# Changing a minibinder against an MSS4 homolog

The target is the guanine nucleotide exchange factor MSS4 homolog from Ditrysia.

Target sequence: MAEMENDVSPIETEQREYVEDGKNKLVVQCKFCGSKILDKKSSNYIAQEKDLPLMQQASNNDREVQNETIKEFYHVENMYTFENIGFTHTVDNHKYLSCADCDAGPVGYHDTNTRHSYVAISRIVHSK

Starting binder sequence: PPHLLDVILDLGLPEYLFKANKLKDGRYRYTFIFKNNGGREEIVTMEFDLATLSESIPMRFAEAVRRAKARRHQ

Here is the predicted structure of the unmutated complex.
Amino acid sequence: MAEMENDVSPIETEQREYVEDGKNKLVVQCKFCGSKILDKKSSNYIAQEKDLPLMQQASNNDREVQNETIKEFYHVENMYTFENIGFTHTVDNHKYLSCADCDAGPVGYHDTNTRHSYVAISRIVHSK
Amino acid sequence: PPHLLDVILDLGLPEYLFKANKLKDGRYRYTFIFKNNGGREEIVTMEFDLATLSESIPMRFAEAVRRAKARRHQ
Repeated sequence: MAEMENDVSPIETEQREYVEDGKNKLVVQCKFCGSKILDKKSSNYIAQEKDLPLMQQASNNDREVQNETIKEFYHVENMYTFENIGFTHTVDNHKYLSCADCDAGPVGYHDTNTRHSYVAISRIVHSK
Repeated sequence: PPHLLDVILDLGLPEYLFKANKLKDGRYRYTFIFKNNGGREEIVTMEFDLATLSESIPMRFAEAVRRAKARRHQ
């Protein structure tokens, strides 16, 4: 008898318009120059919190003033998955990710211990 | 993990920029930008086809980076 049927909520696993089967449904592009970063279905959606510096368009701007807490990422285990990516110098155990074509970033971070990368979903655009 | 990432991390460069681009013909271009031992900027680039990637490609890339790092007059 299924007497405790109220514990499962489809809303908790609500599929976002840009996520399908736990992966990016759409192409991921640089917000500023449109360069392709990730192809469809090439990365895994993950909900986690990470503070990243505010995004800037060019790497020659070094005024780091404020952080933003990012709560959604695309997880990339293999660097060959990236169509376009740059890694900056190490900060603690992380390298910040940027667009290789226009240097806009940080668009995410790379964990040097696991060698996994995490692309901040709020810092990219999706293309159909 | 990919051999190229292991080679990159084992190079021991204190600071560098690393860029990866997929070219229109499907090959990859990897680029390191760093200061050599003489304090001058070096840019080391290698292009390769992922479908034919062999262990020799990371080793040749590492050798090119080591040679560029050792320069003192360029």

All structures and binding effects described here are computed predictions, not measurements.

## L5E

Q: Is the L5E design predicted to bind more tightly than the baseline, here the starting binder?

A: No, predicted binding is essentially unchanged. In the binder's first helix, L5 rests against target M79, whereas E5 hydrogen-bonds to target H110 and touches target R115. The exchange seems even, and L5 stays.

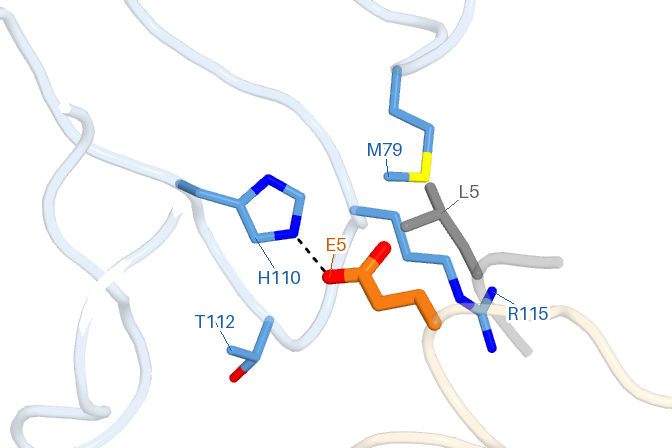
L5E, with the old side chain in gray, the new one in orange, and target M79, H110, T112 and R115 in blue. In every panel, a dashed line is a polar contact in that particular model; only those that persist from model to model count as bonds in the text.

## P2K and L9R

Q: What effect do P2K and L9R together have on predicted affinity?

A: None is discernible, so neither is kept. Binder loop position 2 makes no lasting target contact either way, and helix position 9 loses only a glancing touch with target R115. Binder L5 gains contact with target H110, and binder Y30 a hydrogen bond to target Y80, without evident benefit.

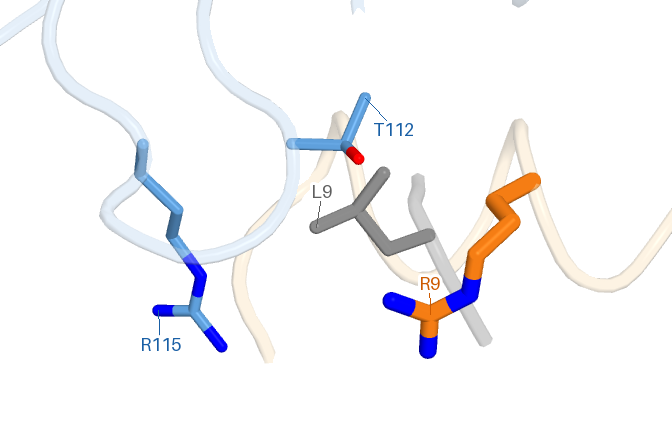
L9R with target T112 and R115.

## K22G

Q: How does K22G alter the modelled interaction?

A: The interaction is diminished, and K22 stays. In the binder's first strand, glycine retains the backbone hydrogen bond with target E83 but loses lysine's packing and salt bridge there. Binder Y28 also loses its hydrogen bond to the backbone of target Y80. Reduced packing and a more flexible strand are plausible causes.

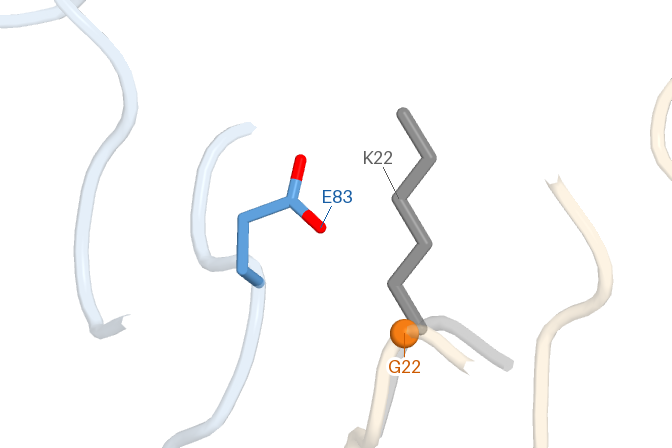
K22G with target E83.

## A20L

Q: By your best estimate, does A20L strengthen, weaken or preserve binding?

A: It greatly strengthens predicted binding, and this design becomes the baseline. Binder position 20, in the first strand, keeps its backbone hydrogen bond with target I85, while leucine reaches target M79 and Y80. It probably buries hydrophobic surface that alanine leaves uncovered. Binder L5 also gains packing against target F87 and H110, and binder L9 against target T90.

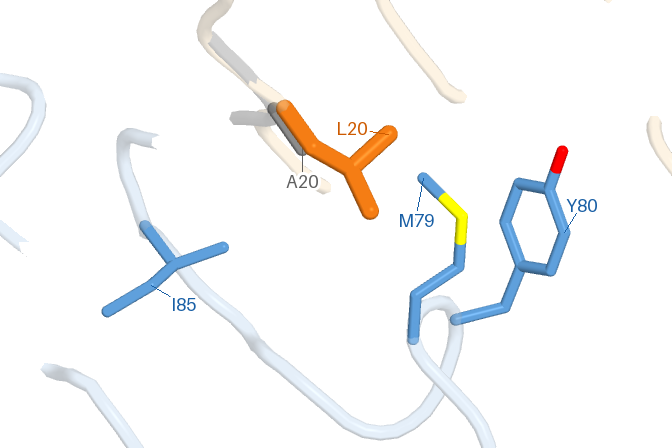
A20L with target M79, Y80 and I85.

## Y28W

Q: Is the Y28W design expected to bind more tightly than the baseline?

A: No, predicted binding is about the same, so Y28 stays. In the binder's second strand, tryptophan gives up the hydrogen bond to the backbone of target Y80, still lies against that residue, and reaches target F82. Binder N21 gains a hydrogen bond to target D101. Gains and losses may cancel.

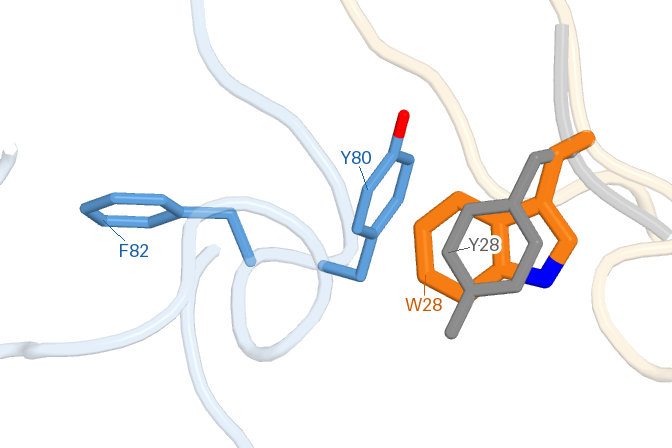
Y28W with target Y80 and F82.

## L17R and N21Y

Q: What effect do L17R and N21Y have on affinity?

A: Predicted affinity decreases, and both are dropped. Along the binder's first strand, position 17 shifts its contact from target G86 to T88. Position 21 trades a hydrogen bond to target N84 for packing against target A100 and a bond to its backbone. Binder L5 loses target F87 and H110, and binder L9 loses target T90, although binder H3 and Y16 gain contacts. Neither change can be blamed alone.

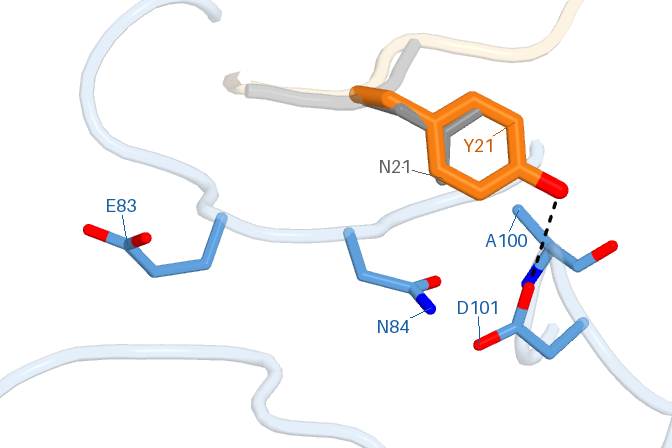
N21Y with target E83, N84, A100 and D101.

## L20F and K22I

Q: How do L20F and K22I alter the interaction?

A: The modelled interaction is diminished, so the baseline stands. Binder F20 keeps leucine's contacts and adds target F82, while binder I22 holds target E83 as lysine does. Binder H3 gains target M79, but binder Y28 loses its bond to the backbone of target Y80. The ring may be too bulky, though the contacts do not show this and the changes are not separated.

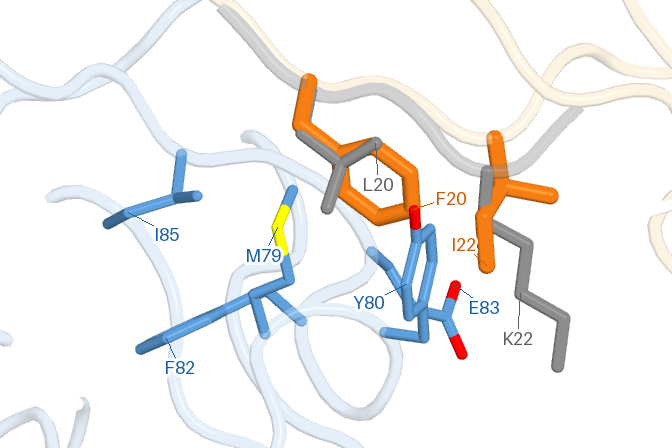
L20F and K22I with target M79, Y80, F82, E83 and I85.

## N21L

Q: Would you estimate that N21L strengthens, weakens or preserves binding?

A: It preserves binding, by this prediction, and N21 stays. Leucine replaces the strand's hydrogen bond to target N84 with packing against it, and binder L9 loses contact with target T90. That hydrogen bond appears dispensable.

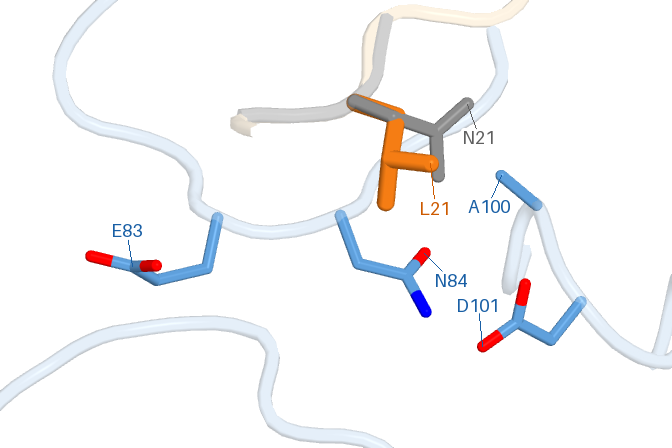
N21L with target E83, N84, A100 and D101.

## Y30V

Q: Does the Y30V design bind more tightly than the baseline in the model?

A: No, computed binding is essentially unchanged, and Y30 stays. In the binder's second strand, tyrosine touches and hydrogen-bonds to target Y80, while the shorter valine has no lasting target contact. New contacts from binder H3 and L4 to target M79 may compensate.

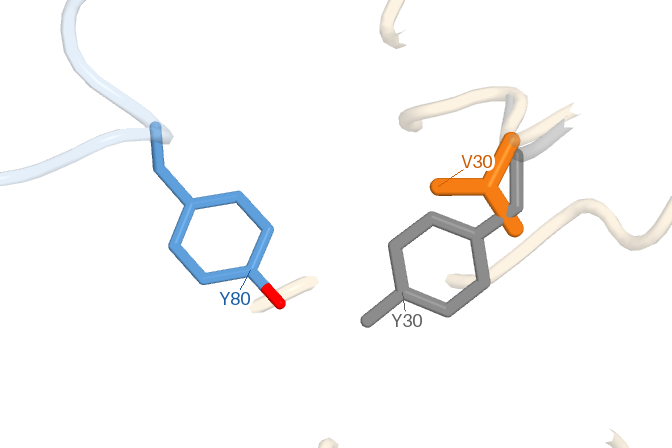
Y30V with target Y80.

## Y16L

Q: What does Y16L do to affinity?

A: Predicted affinity decreases, so Y16 stays. This binder loop tyrosine lies against target T88 and H89, pairs with the backbone of H89, and hydrogen-bonds to target K95. Leucine only grazes target T88 and H89. The broad ring and its hydroxyl probably help anchor the loop on this polar surface.

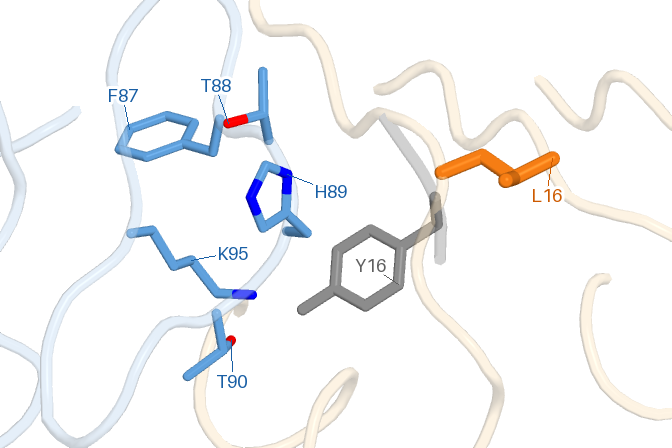
Y16L with target F87, T88, H89, T90 and K95.

## L9D

Q: How does L9D alter the interaction?

A: The modelled interaction is enhanced, and L9D joins A20L in the baseline. In the binder's first helix, leucine simply rests against target T90. Aspartate hydrogen-bonds to that threonine and forms a salt bridge with target K95, so a short acidic side chain seems better matched to this polar, positively charged spot.

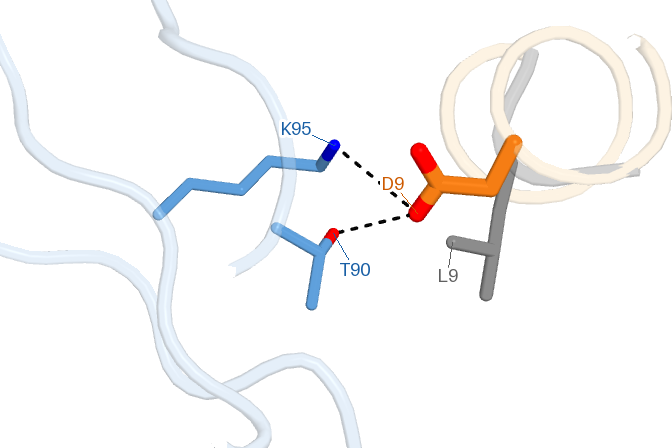
L9D with target T90 and K95.

## K22M and Y30F

Q: By your estimate, do K22M and Y30F strengthen, weaken or preserve binding?

A: They preserve predicted binding, and neither is kept. Binder M22 maintains the packing and backbone bond with target E83, suggesting that a positive charge is unnecessary here. Binder F30 still touches target Y80 but lacks the hydroxyl to hydrogen-bond with it. Binder L4 gains target M79, while binder Y28 loses its packing against target Y80.

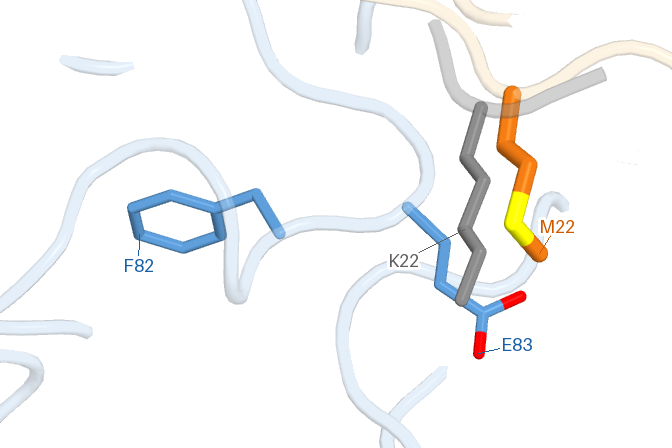
K22M with target F82 and E83.

## H3Q and Y28I

Q: Is the design with H3Q and Y28I predicted to bind more tightly than the baseline?

A: No, predicted binding is much the same, and the baseline stands. In a binder loop, Q3 meets target R115 as histidine does. Binder I28 loses tyrosine's hydrogen bond and most of its contact with target Y80, and binder F48 also loses that partner. The contacts do not explain why these losses are tolerated.

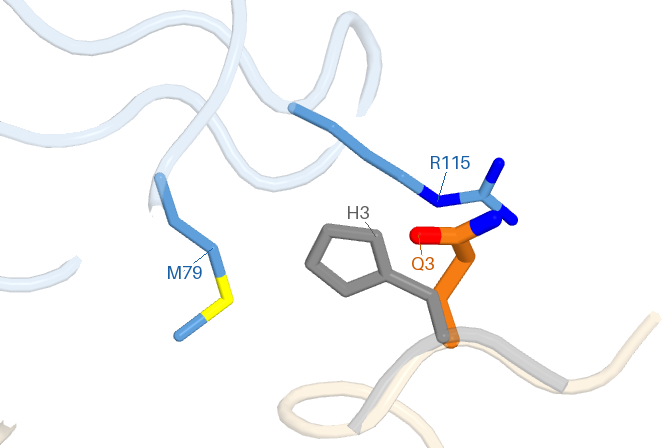
H3Q with target M79 and R115.

## N37E

Q: What effect does N37E have on affinity?

A: There is no discernible effect on predicted affinity, and N37 stays. Neither side chain at this binder loop position makes lasting contact with the target, so the added charge presumably finds no partner.

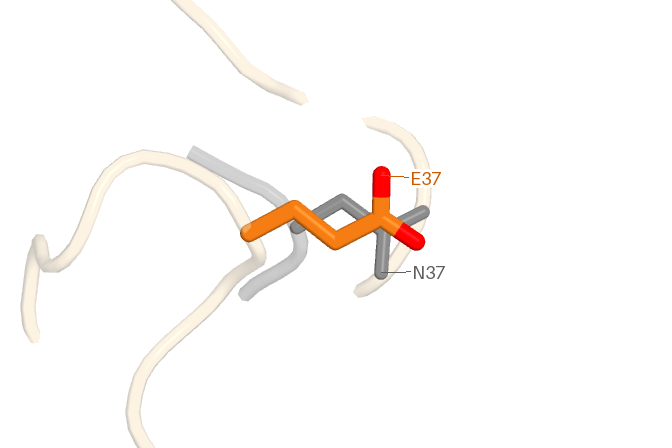
N37E, with no target residue near enough to draw.

## D6A

Q: How does D6A alter the interaction?

A: It leaves the modelled interaction essentially unaltered, and D6 stays. The binder's first helix loses a salt bridge with target R115, which alanine only brushes. Such a bridge may add little if water solvates the separated charges about as well.

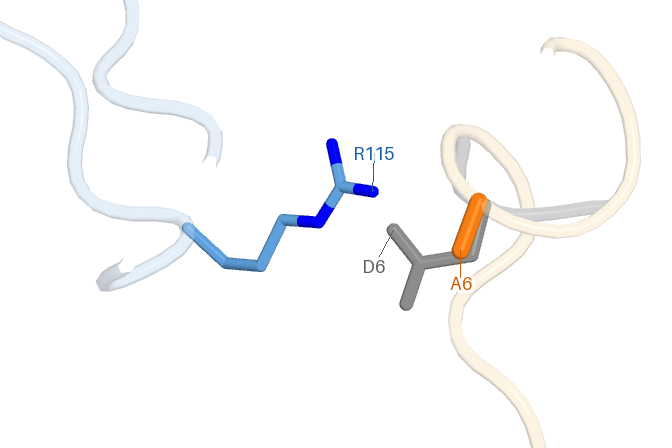
D6A with target R115.

## K22Y and F32L

Q: Would you estimate that K22Y and F32L strengthen, weaken or preserve binding?

A: They strengthen it, by this prediction, and both enter the baseline. Binder Y22 keeps lysine's backbone bond and packing with target E83. Position 32, in the binder's second strand, has no lasting target contact before or after. The contacts do not explain the gain, and neither change can take the credit alone.

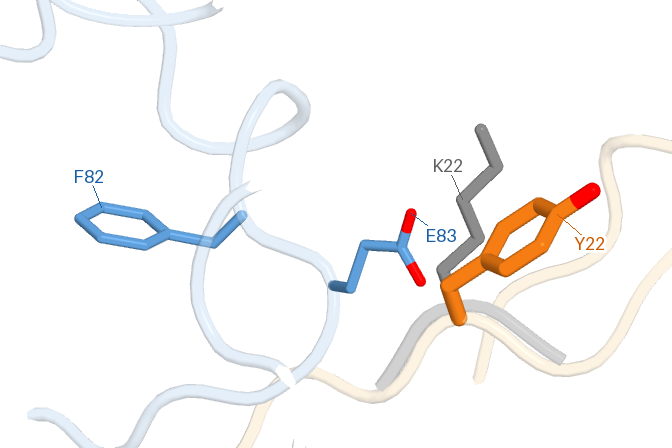
K22Y with target F82 and E83.

## L53E

Q: Is the L53E design expected to bind more tightly than the baseline?

A: No, computed binding is essentially unchanged, and L53 stays. This binder loop leucine leans on target Y80, whereas glutamate makes no lasting target contact. The leucine's contribution is probably peripheral.

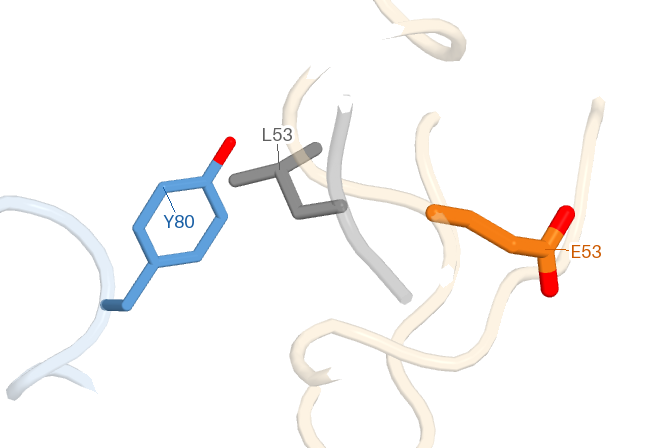
L53E with target Y80.

## What this target wants from a binder

The best design carries L9D, A20L, K22Y and F32L, and is predicted to bind far more tightly than the start.

Final sequence: PPHLLDVIDDLGLPEYLFKLNYLKDGRYRYTLIFKNNGGREEIVTMEFDLATLSESIPMRFAEAVRRAKARRHQ

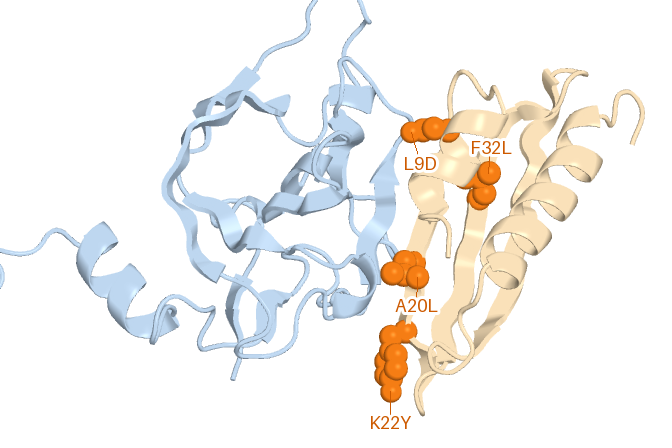
The final complex, with the target in pale blue, the binder in pale orange, and side chains that differ from the start as orange spheres.

The predictions favor a binder strand whose positions 18, 20 and 22 pair with the backbone of target F87, I85 and E83. The clearest side-chain preferences are leucine at binder position 20, covering target M79 and Y80; aspartate at 9, meeting target T90 and K95; and tyrosine at 16, engaging target T88, H89 and K95. Binder position 22 appears to need a side chain that lies against target E83, with tyrosine favored in combination with F32L.

The predictions argue against alanine at binder position 20, glycine at 22 and leucine at 16, and against the pairs L17R with N21Y and L20F with K22I. They tolerate leucine at 21 and the changes tried at binder positions 2, 3, 5, 6, 28, 30, 37 and 53, even where a hydrogen bond or salt bridge is lost.